Substitutions in a minibinder against a redoxin domain-containing protein

The target is a redoxin domain-containing protein from a Bdellovibrionales bacterium.

Target sequence: MTRKVFWVLCALLAFTQCGIRDGFDQPVGSNKKVRVYLFSAQWCDSCKEEMIEFDHLLKTEFKDKASQVLVTVYTVTDIRKFPPNQAAADAFKKEMEDQHDIHFETVVDPWIYQNYRLYFEWNGGDIPAVVILDETGENVLKKFRPGSGFSAADIIDFLWGALS

Starting minibinder sequence: NEQYEKDEKAFDKWLEENKEEAKEIAKEHKGSNKVSEMFAIFEKATKKAKVKGPLKDKVYLFGKLLKLVQ

A model of the two together, with the target as the first chain:
């Protein structure tokens, strides 16, 4: 058996272990030390303002450590509209790229706030909300709850502590 | 949809009959900082309540359990 056949068999076995949401694959040897999940939407002006300021801080005062941070935008739907699809996430990503030069990986939070509900009690679907995890994605380091009054600066302040 | 109605009835019955255990499960989940533990607690609760439908329905019903505690 070649190493390629062994790797294919391992990947197939991993797919047969359903019931855990896979979505946190990282390249081996990545220098990403923390993961930041932004729960956001194209219709959320305060979310976009937060993303703009966060990206600005990453590019300026946090520039030397920004490469250690993996940012993922989870696109949620309006709860009265059924359900978001990848096209909605792609449109949101494109708007932020075209208007603000923001290049965050942007994905769908499927079904009615599926990933959001892992981390936050359902509270009418309030956003923005932020989760910070460690390099492995296993340990939740910080939650910025919707309605708590947190800012992009508060997120950056936490990241300074986490990466020092 | 018919599966969801069965699952909701089973889950609501389980919650009512096992309210103190359900509260302890909710506290355990809310107190966890480990994603694997959060999923395991979630799976344990939905299995105990005999929820058989898809993940999206399990996630929604589990939210009722989380509301048992502040």
């Amino acid at each position: 058996m070649t190493r390629k056949v062994f790797w294919v068999l391992c990947a197939l076995l991993a797919f047969t272990q359903c019931g855990i949401r896979d979505g946190f694959d990282q390249p081996v040897g990545s220098n990403k030390k923390v993961r930041v999940y932004l729960f956001s939407a194209q219709w959320c002006d305060s979310c976009k303002e937060e993303m703009i300021e966060f990206d600005h801080l990453l590019k300026t005062e946090f520039k030397d450590k920004a490469s250690q941070v993996l940012v993922t935008v989870y696109t949620v739907t309006d709860i009265r509209k059924f359900p978001p699809n990848q096209a909605a996430a792609d449109a949101f990503k494109k708007e932020m790229e075209d208007q603000h030069d923001i290049h965050f990986e942007t994905v769908v939070d499927p079904w009615i706030y599926q990933n959001y509900r892992l981390y936050f009690e359902w509270n009418g679907g309030d956003i923005p909300a932020v989760v910070i995890l460690d390099e492995t994605g296993e340990n939740v380091l910080k939650k910025f709850r919707p309605g708590s009054g947190f800012s992009a600066a508060d997120i950056i302040d936490f990241l300074w502590g986490a990466l020092s | 949809n018919e599966q969801y109605e069965k699952d909701e009835k089973a889950f609501d019955k389980w919650l009512e009959e096992n309210k103190e255990e359900a509260k302890e499960i909710a506290k355990e989940h809310k107190g966890s900082n480990k994603v694997s533990e959060m999923f395991a607690i979630f799976e344990k609760a939905t299995k105990k309540a005999k929820v058989k439908g898809p993940l999206k329905d399990k996630v929604y019903l589990f939210g009722k359990l989380l509301k048992l505690v502040q």

Every structure and effect reported here comes from computational prediction rather than measurement.

The first variant combines Met38 to Phe and Phe39 to Ile in the binder's third helix, and is predicted to make binding far weaker. In the starting design, Met38 packs against target Leu118 and Tyr119, and Phe39 against target Arg21. The variant cannot be placed reliably on the target. Both positions stay hydrophobic, so shape may be the difficulty, though neither substitution can be singled out. The starting design remains the incumbent.

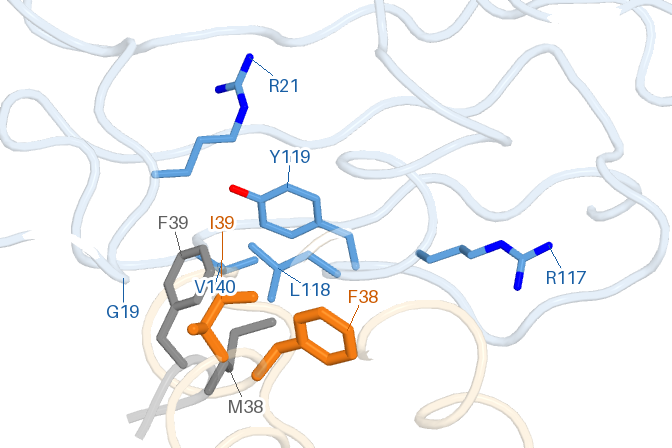
Met38 to Phe and Phe39 to Ile, overlaid on the earlier pose, with old side chains gray, new ones orange, and target residues including Arg21, Leu118 and Tyr119 blue. Each close-up shows one of several predicted models, with close polar atoms joined by dashes; the text follows the consensus of the predictions, so the two can differ.

The predicted affinity conferred by His29 to Phe, in the second helix, exceeds that of the incumbent. Histidine only grazes target Leu118, whereas phenylalanine packs against it, and a nonpolar ring plausibly makes a better partner for leucine. The gain comes even though binder Lys30 loses its salt bridge to target Glu121. Phe29 is carried forward.

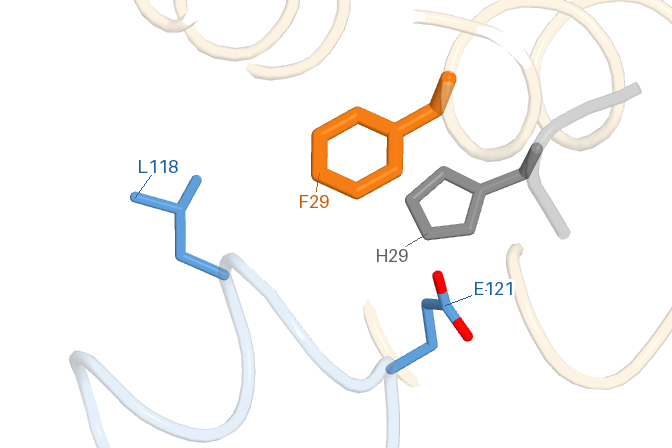
His29 to Phe beside target Leu118 and Glu121.

A variant pairing Lys34 to Arg, in the loop before the third helix, with Leu55 to Tyr, in the fourth helix, is expected to bind far less tightly than the incumbent. Lys34 hydrogen bonds to target Asn139, and Leu55 at this stage rests on target Phe24. No dependable pose emerges for the variant. Either larger side chain could be hard to accommodate, and both are dropped.

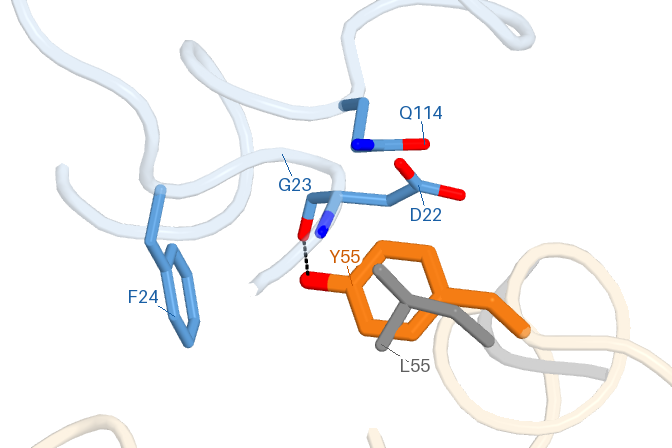
Leu55 to Tyr with target Asp22, Gly23, Phe24 and Gln114.

Lys56 to Ala, in the fourth helix, makes modelled binding weaker. The long lysine side chain lies against target Trp111, while alanine only brushes target Gln114. Binder Leu55 picks up Trp111, but both it and binder Val59 lose target Phe24. A methyl group seems to offer too little in exchange, and the incumbent stands.

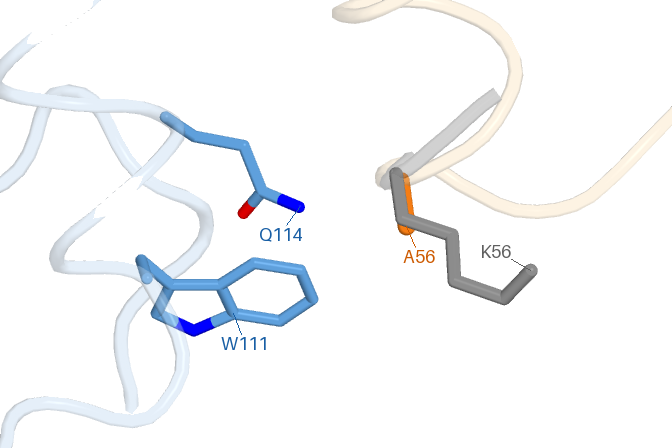
Lys56 to Ala near target Trp111 and Gln114.

With Asn33 to Ser, in the loop, computed affinity trails the incumbent's by a wide margin. Both residues make the same backbone-to-backbone hydrogen bond with target Val140, so the contacts do not explain the loss. Asn33 is retained.

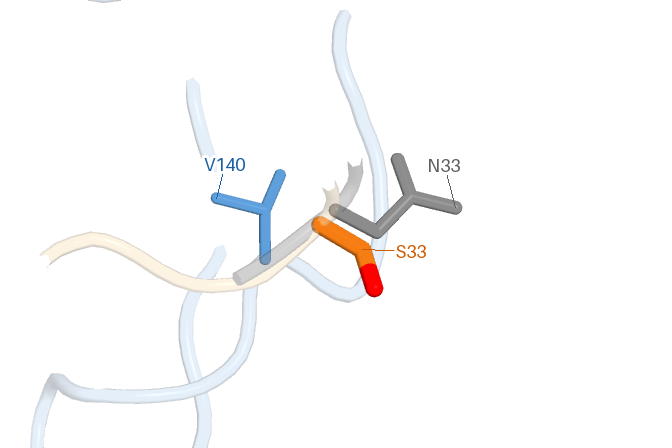
Asn33 to Ser next to target Val140.

The Ser36 to Asp variant, altered early in the third helix, is predicted to bind far less tightly. Ser36 hydrogen bonds to target Glu138 through both backbone and side chain. Aspartate replaces a hydroxyl donor with a negative charge beside that glutamate, a likely mismatch, and the model finds no convincing placement for the binder.

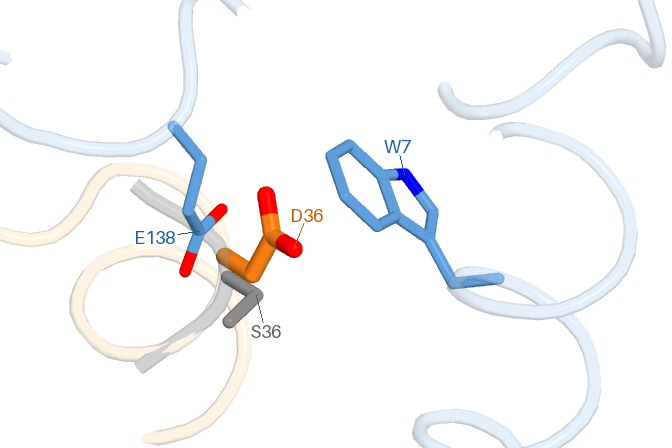
Ser36 to Asp, overlaid on the earlier pose, with target Trp7 and Glu138.

Asn33 to Phe makes predicted binding much weaker. The incumbent's main-chain hydrogen bond to target Val140 could in principle survive the substitution, but the variant's position is too uncertain to tell. Since small serine and bulky phenylalanine both fare badly, asparagine may help to shape the binder's loop.

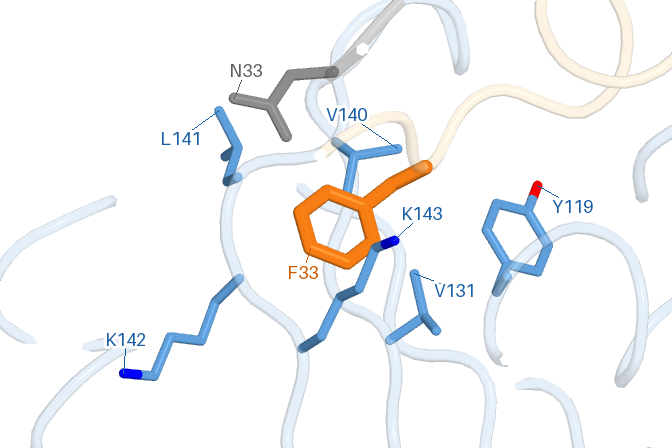
Asn33 to Phe, superimposed on the earlier pose, near target Tyr119, Val131 and Val140 through Lys143.

The affinity computed for Met38 to Ile falls far below the incumbent's. Methionine fits against target Leu118 and Tyr119, while the isoleucine variant yields no trustworthy complex. Here position 38 changes alone, which suggests that hydrophobicity is insufficient and that the site suits a flexible, unbranched chain. The earlier variant containing Phe38 is consistent with that reading.

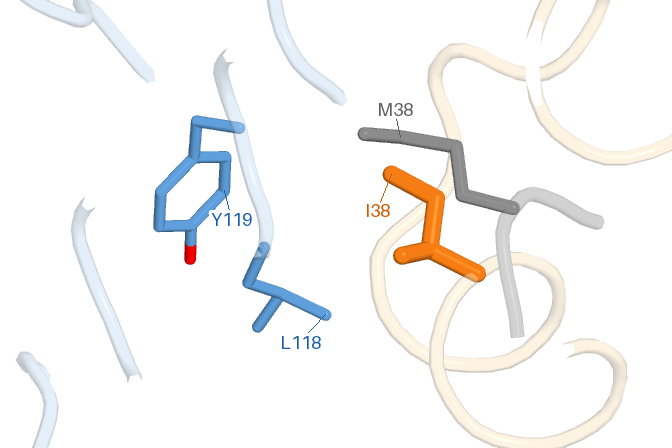
Met38 to Ile beside target Leu118 and Tyr119.

Taken alone, Ser36 to Gly is expected to leave the binder far less tightly bound. Glycine removes the hydroxyl that bonds to target Glu138 and tends to loosen helices, and the variant has no well-defined pose. Both glycine and aspartate lack serine's side-chain donor, which points to that hydrogen bond as a reason to keep Ser36.

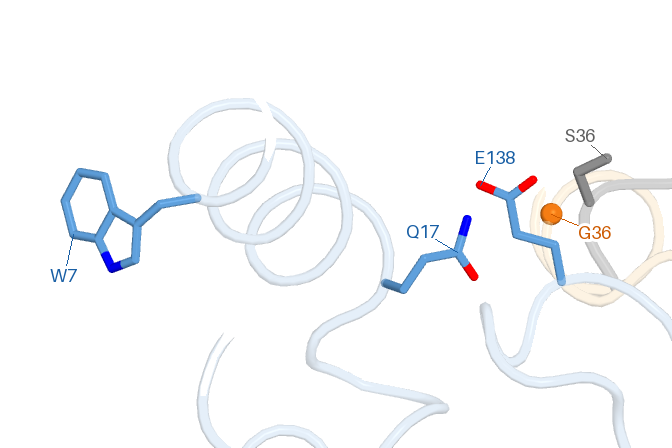
Ser36 to Gly with target Trp7, Gln17 and Glu138.

Together, Asn33 to Thr and Leu55 to Ala make modelled binding far weaker. The original residues supply the backbone bond to target Val140 and packing against target Phe24, and their replacements' contacts cannot be assigned with confidence. Branched threonine might distort the loop, and alanine offers less nonpolar surface, but the effects are inseparable here. Neither is kept.

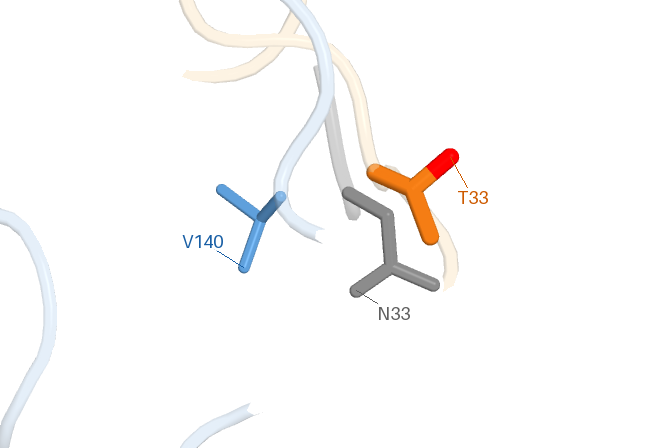
Asn33 to Thr next to target Val140.

For Lys67 to His, near the end of the fourth helix, predicted affinity lags far behind the incumbent's. Lys67 makes only glancing contact with target Trp122, yet the variant has no reliable binding arrangement. So marginal a contact does not account for so large an effect.

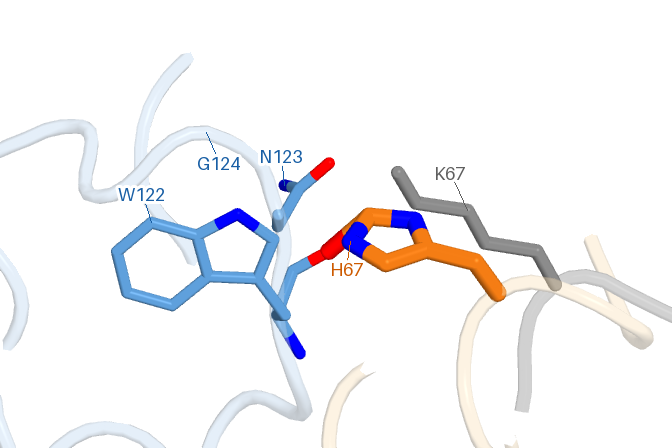
Lys67 to His near target Trp122, Asn123 and Gly124.

The Leu55 to Pro variant is computed to bind less tightly than the incumbent. Leucine sits against target Phe24, and proline meets target Trp111 instead. An aromatic partner remains, but proline's shorter reach or constrained backbone may make for a poorer fit. Leu55 stays.

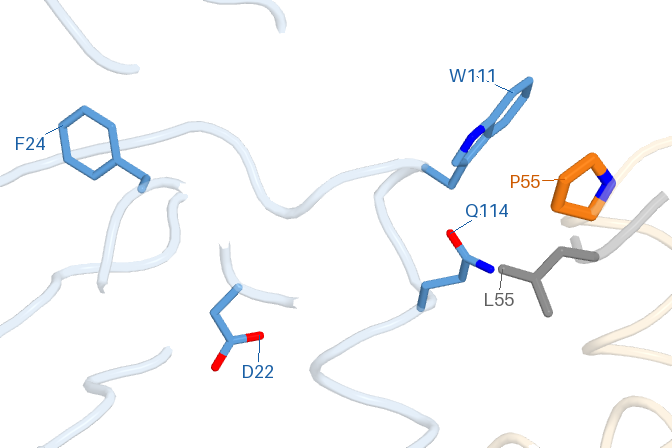
Leu55 to Pro with target Asp22, Phe24, Trp111 and Gln114.

Lys34 to Leu weakens predicted binding greatly. A leucine side chain cannot reproduce lysine's hydrogen bond to target Asn139, and the binder's placement becomes uncertain. The lost polar group is a possible cause, although the earlier variant containing Arg34 gives no assurance that any other donor would serve.

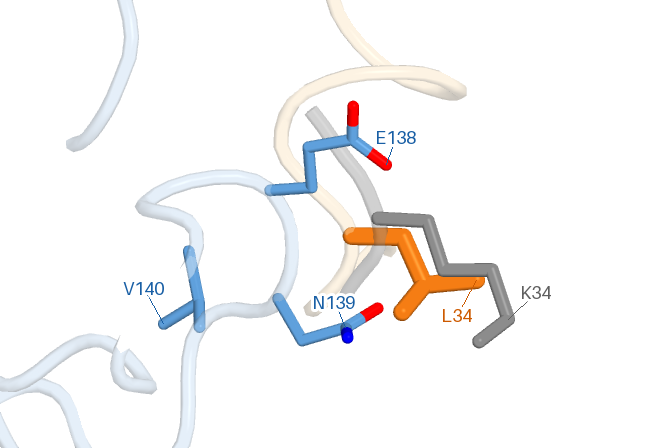
Lys34 to Leu beside target Glu138, Asn139 and Val140.

The modelled affinity conferred by Lys56 to Asp with Gly63 to Leu, both in the fourth helix, exceeds that of the incumbent. Where Lys56 lay against target Trp111, Asp56 hydrogen bonds to target Gln114 and engages target Arg117 through a salt bridge and a backbone hydrogen bond. Gly63 had no consistent partner, whereas Leu63 packs against target Arg117, Glu121, Trp122 and Asn123. Unlike alanine, aspartate complements the arginine's charge, and leucine probably fills vacant space while steadying the helix. Either or both could drive the gain.

The binder also shifts on the target. Its Phe42 and Val59 gain target Leu118 as its Met38 loses that contact, its Leu55 gains target Trp111, and both Leu55 and Val59 leave target Phe24. Asp56 and Leu63 join Phe29 in the incumbent.

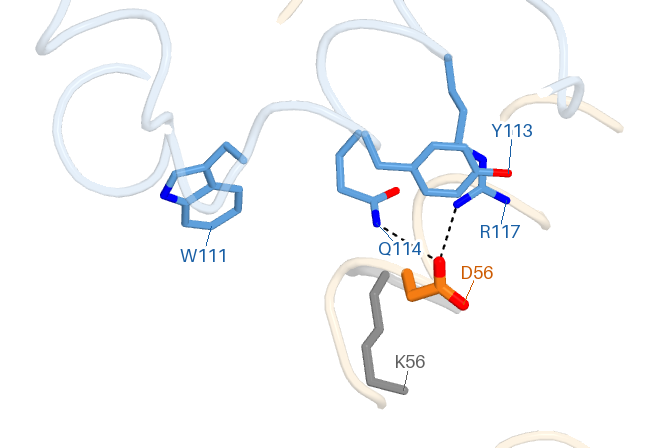
Lys56 to Asp with target Trp111, Tyr113, Gln114 and Arg117.

The Tyr60 to His variant, also in the fourth helix, is expected to bind far less tightly than this new incumbent. Tyr60 leans on target Asn123, and with histidine no credible pose is found. The smaller, more polar ring may be unable to provide the same packing.

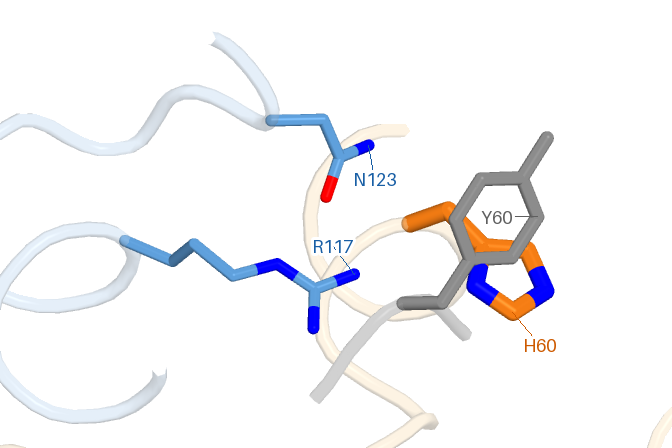
Tyr60 to His, overlaid on the earlier pose, with target Arg117 and Asn123.

Lys30 to Asp in the second helix, combined with Val59 to Ile in the fourth, makes computed binding far weaker. Lys30 lies alongside target Glu121, and Val59 nestles among target Gln114, Arg117 and Leu118. The variant's interface is unresolved. Aspartate could repel the glutamate, or isoleucine could crowd a snug site, and the pairing leaves this open. Both are discarded.

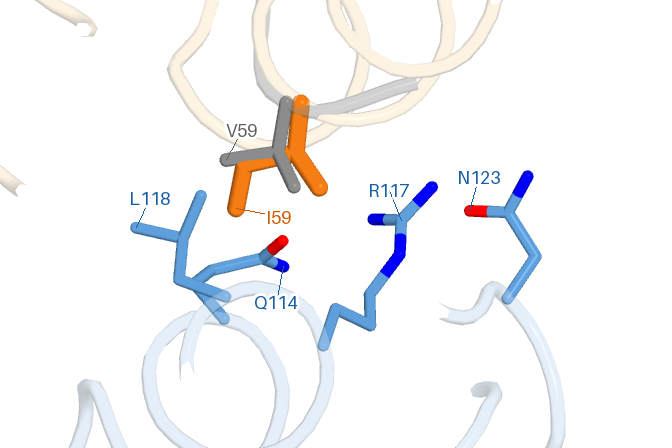
Val59 to Ile, superimposed on the earlier pose, with target Gln114, Arg117, Leu118 and Asn123.

With Val35 to Asn, at the start of the third helix, predicted affinity surpasses the incumbent's. Valine packs against target Phe24, Tyr119 and Glu138. Asparagine preserves valine's backbone-to-backbone bond with target Glu138, packs against target Ile20, and adds hydrogen bonds to target Tyr119 and the backbone of target Gly137. Its amide appears to satisfy polar groups that valine cannot. Elsewhere, binder Lys30 regains its salt bridge to target Glu121, binder Phe39 gains target Trp111, and binder Phe42 loses target Leu118. Asn35 is carried forward.

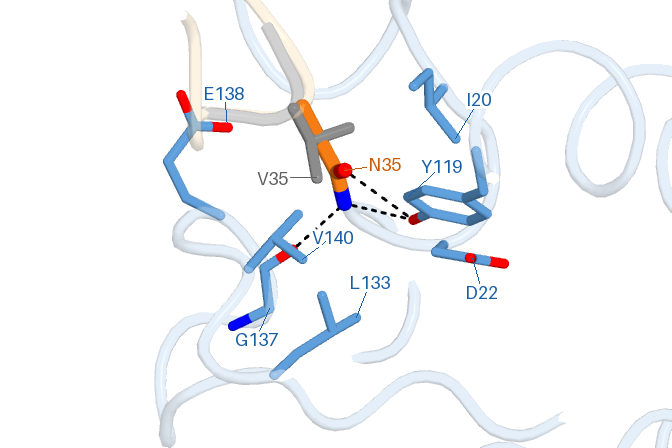
Val35 to Asn among target residues including Ile20, Tyr119, Gly137 and Glu138.

The best design overall carries His29 to Phe, Val35 to Asn, Lys56 to Asp and Gly63 to Leu. It is predicted to bind far more strongly than the starting design, with a confidently modelled interface.

Final sequence: NEQYEKDEKAFDKWLEENKEEAKEIAKEFKGSNKNSEMFAIFEKATKKAKVKGPLDDKVYLFLKLLKLVQ

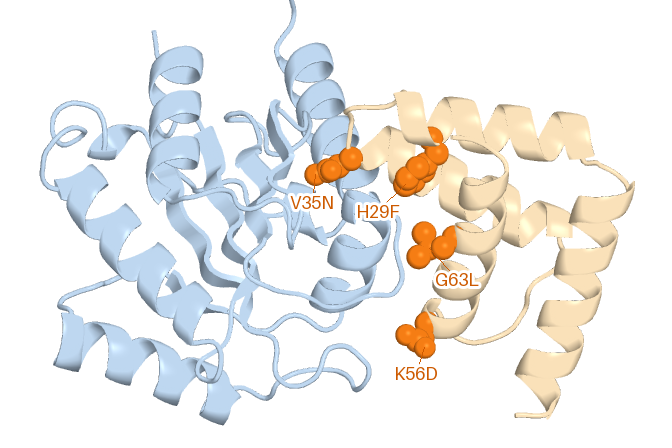
The whole final complex, with the target pale blue, the binder pale orange and the side chains that differ from the start as orange spheres.

Against this target, the predictions favor a binder that hydrogen bonds along the target loop from Gly137 to Val140. Binder Asn33, Lys34, Asn35 and Ser36 do this work, combining backbone bonds with an amine at 34, an amide at 35 and a small hydroxyl at 36. Beside this polar stretch, they favor nonpolar packing, with binder Phe29, Val59 and Phe62 around target Leu118, flexible Met38 on target Tyr119, and Phe39 and Leu55 on target Trp111. The preferred fourth helix pairs acidic Asp56, facing target Gln114 and Arg117, with Leu63 against the target loop from Glu121 to Asn123, flanked by binder Tyr60 and Leu66. Binder Lys30 supplies a positive partner for target Glu121.

The predictions disfavor replacing binder Asn33 even when its backbone bond survives, removing the donors at 34 or 36, branching the side chain at 38, and placing proline at 55, alanine at 56 or histidine at 60 or 67. Acidic side chains also look best avoided beside target Glu138 and, less certainly, target Glu121.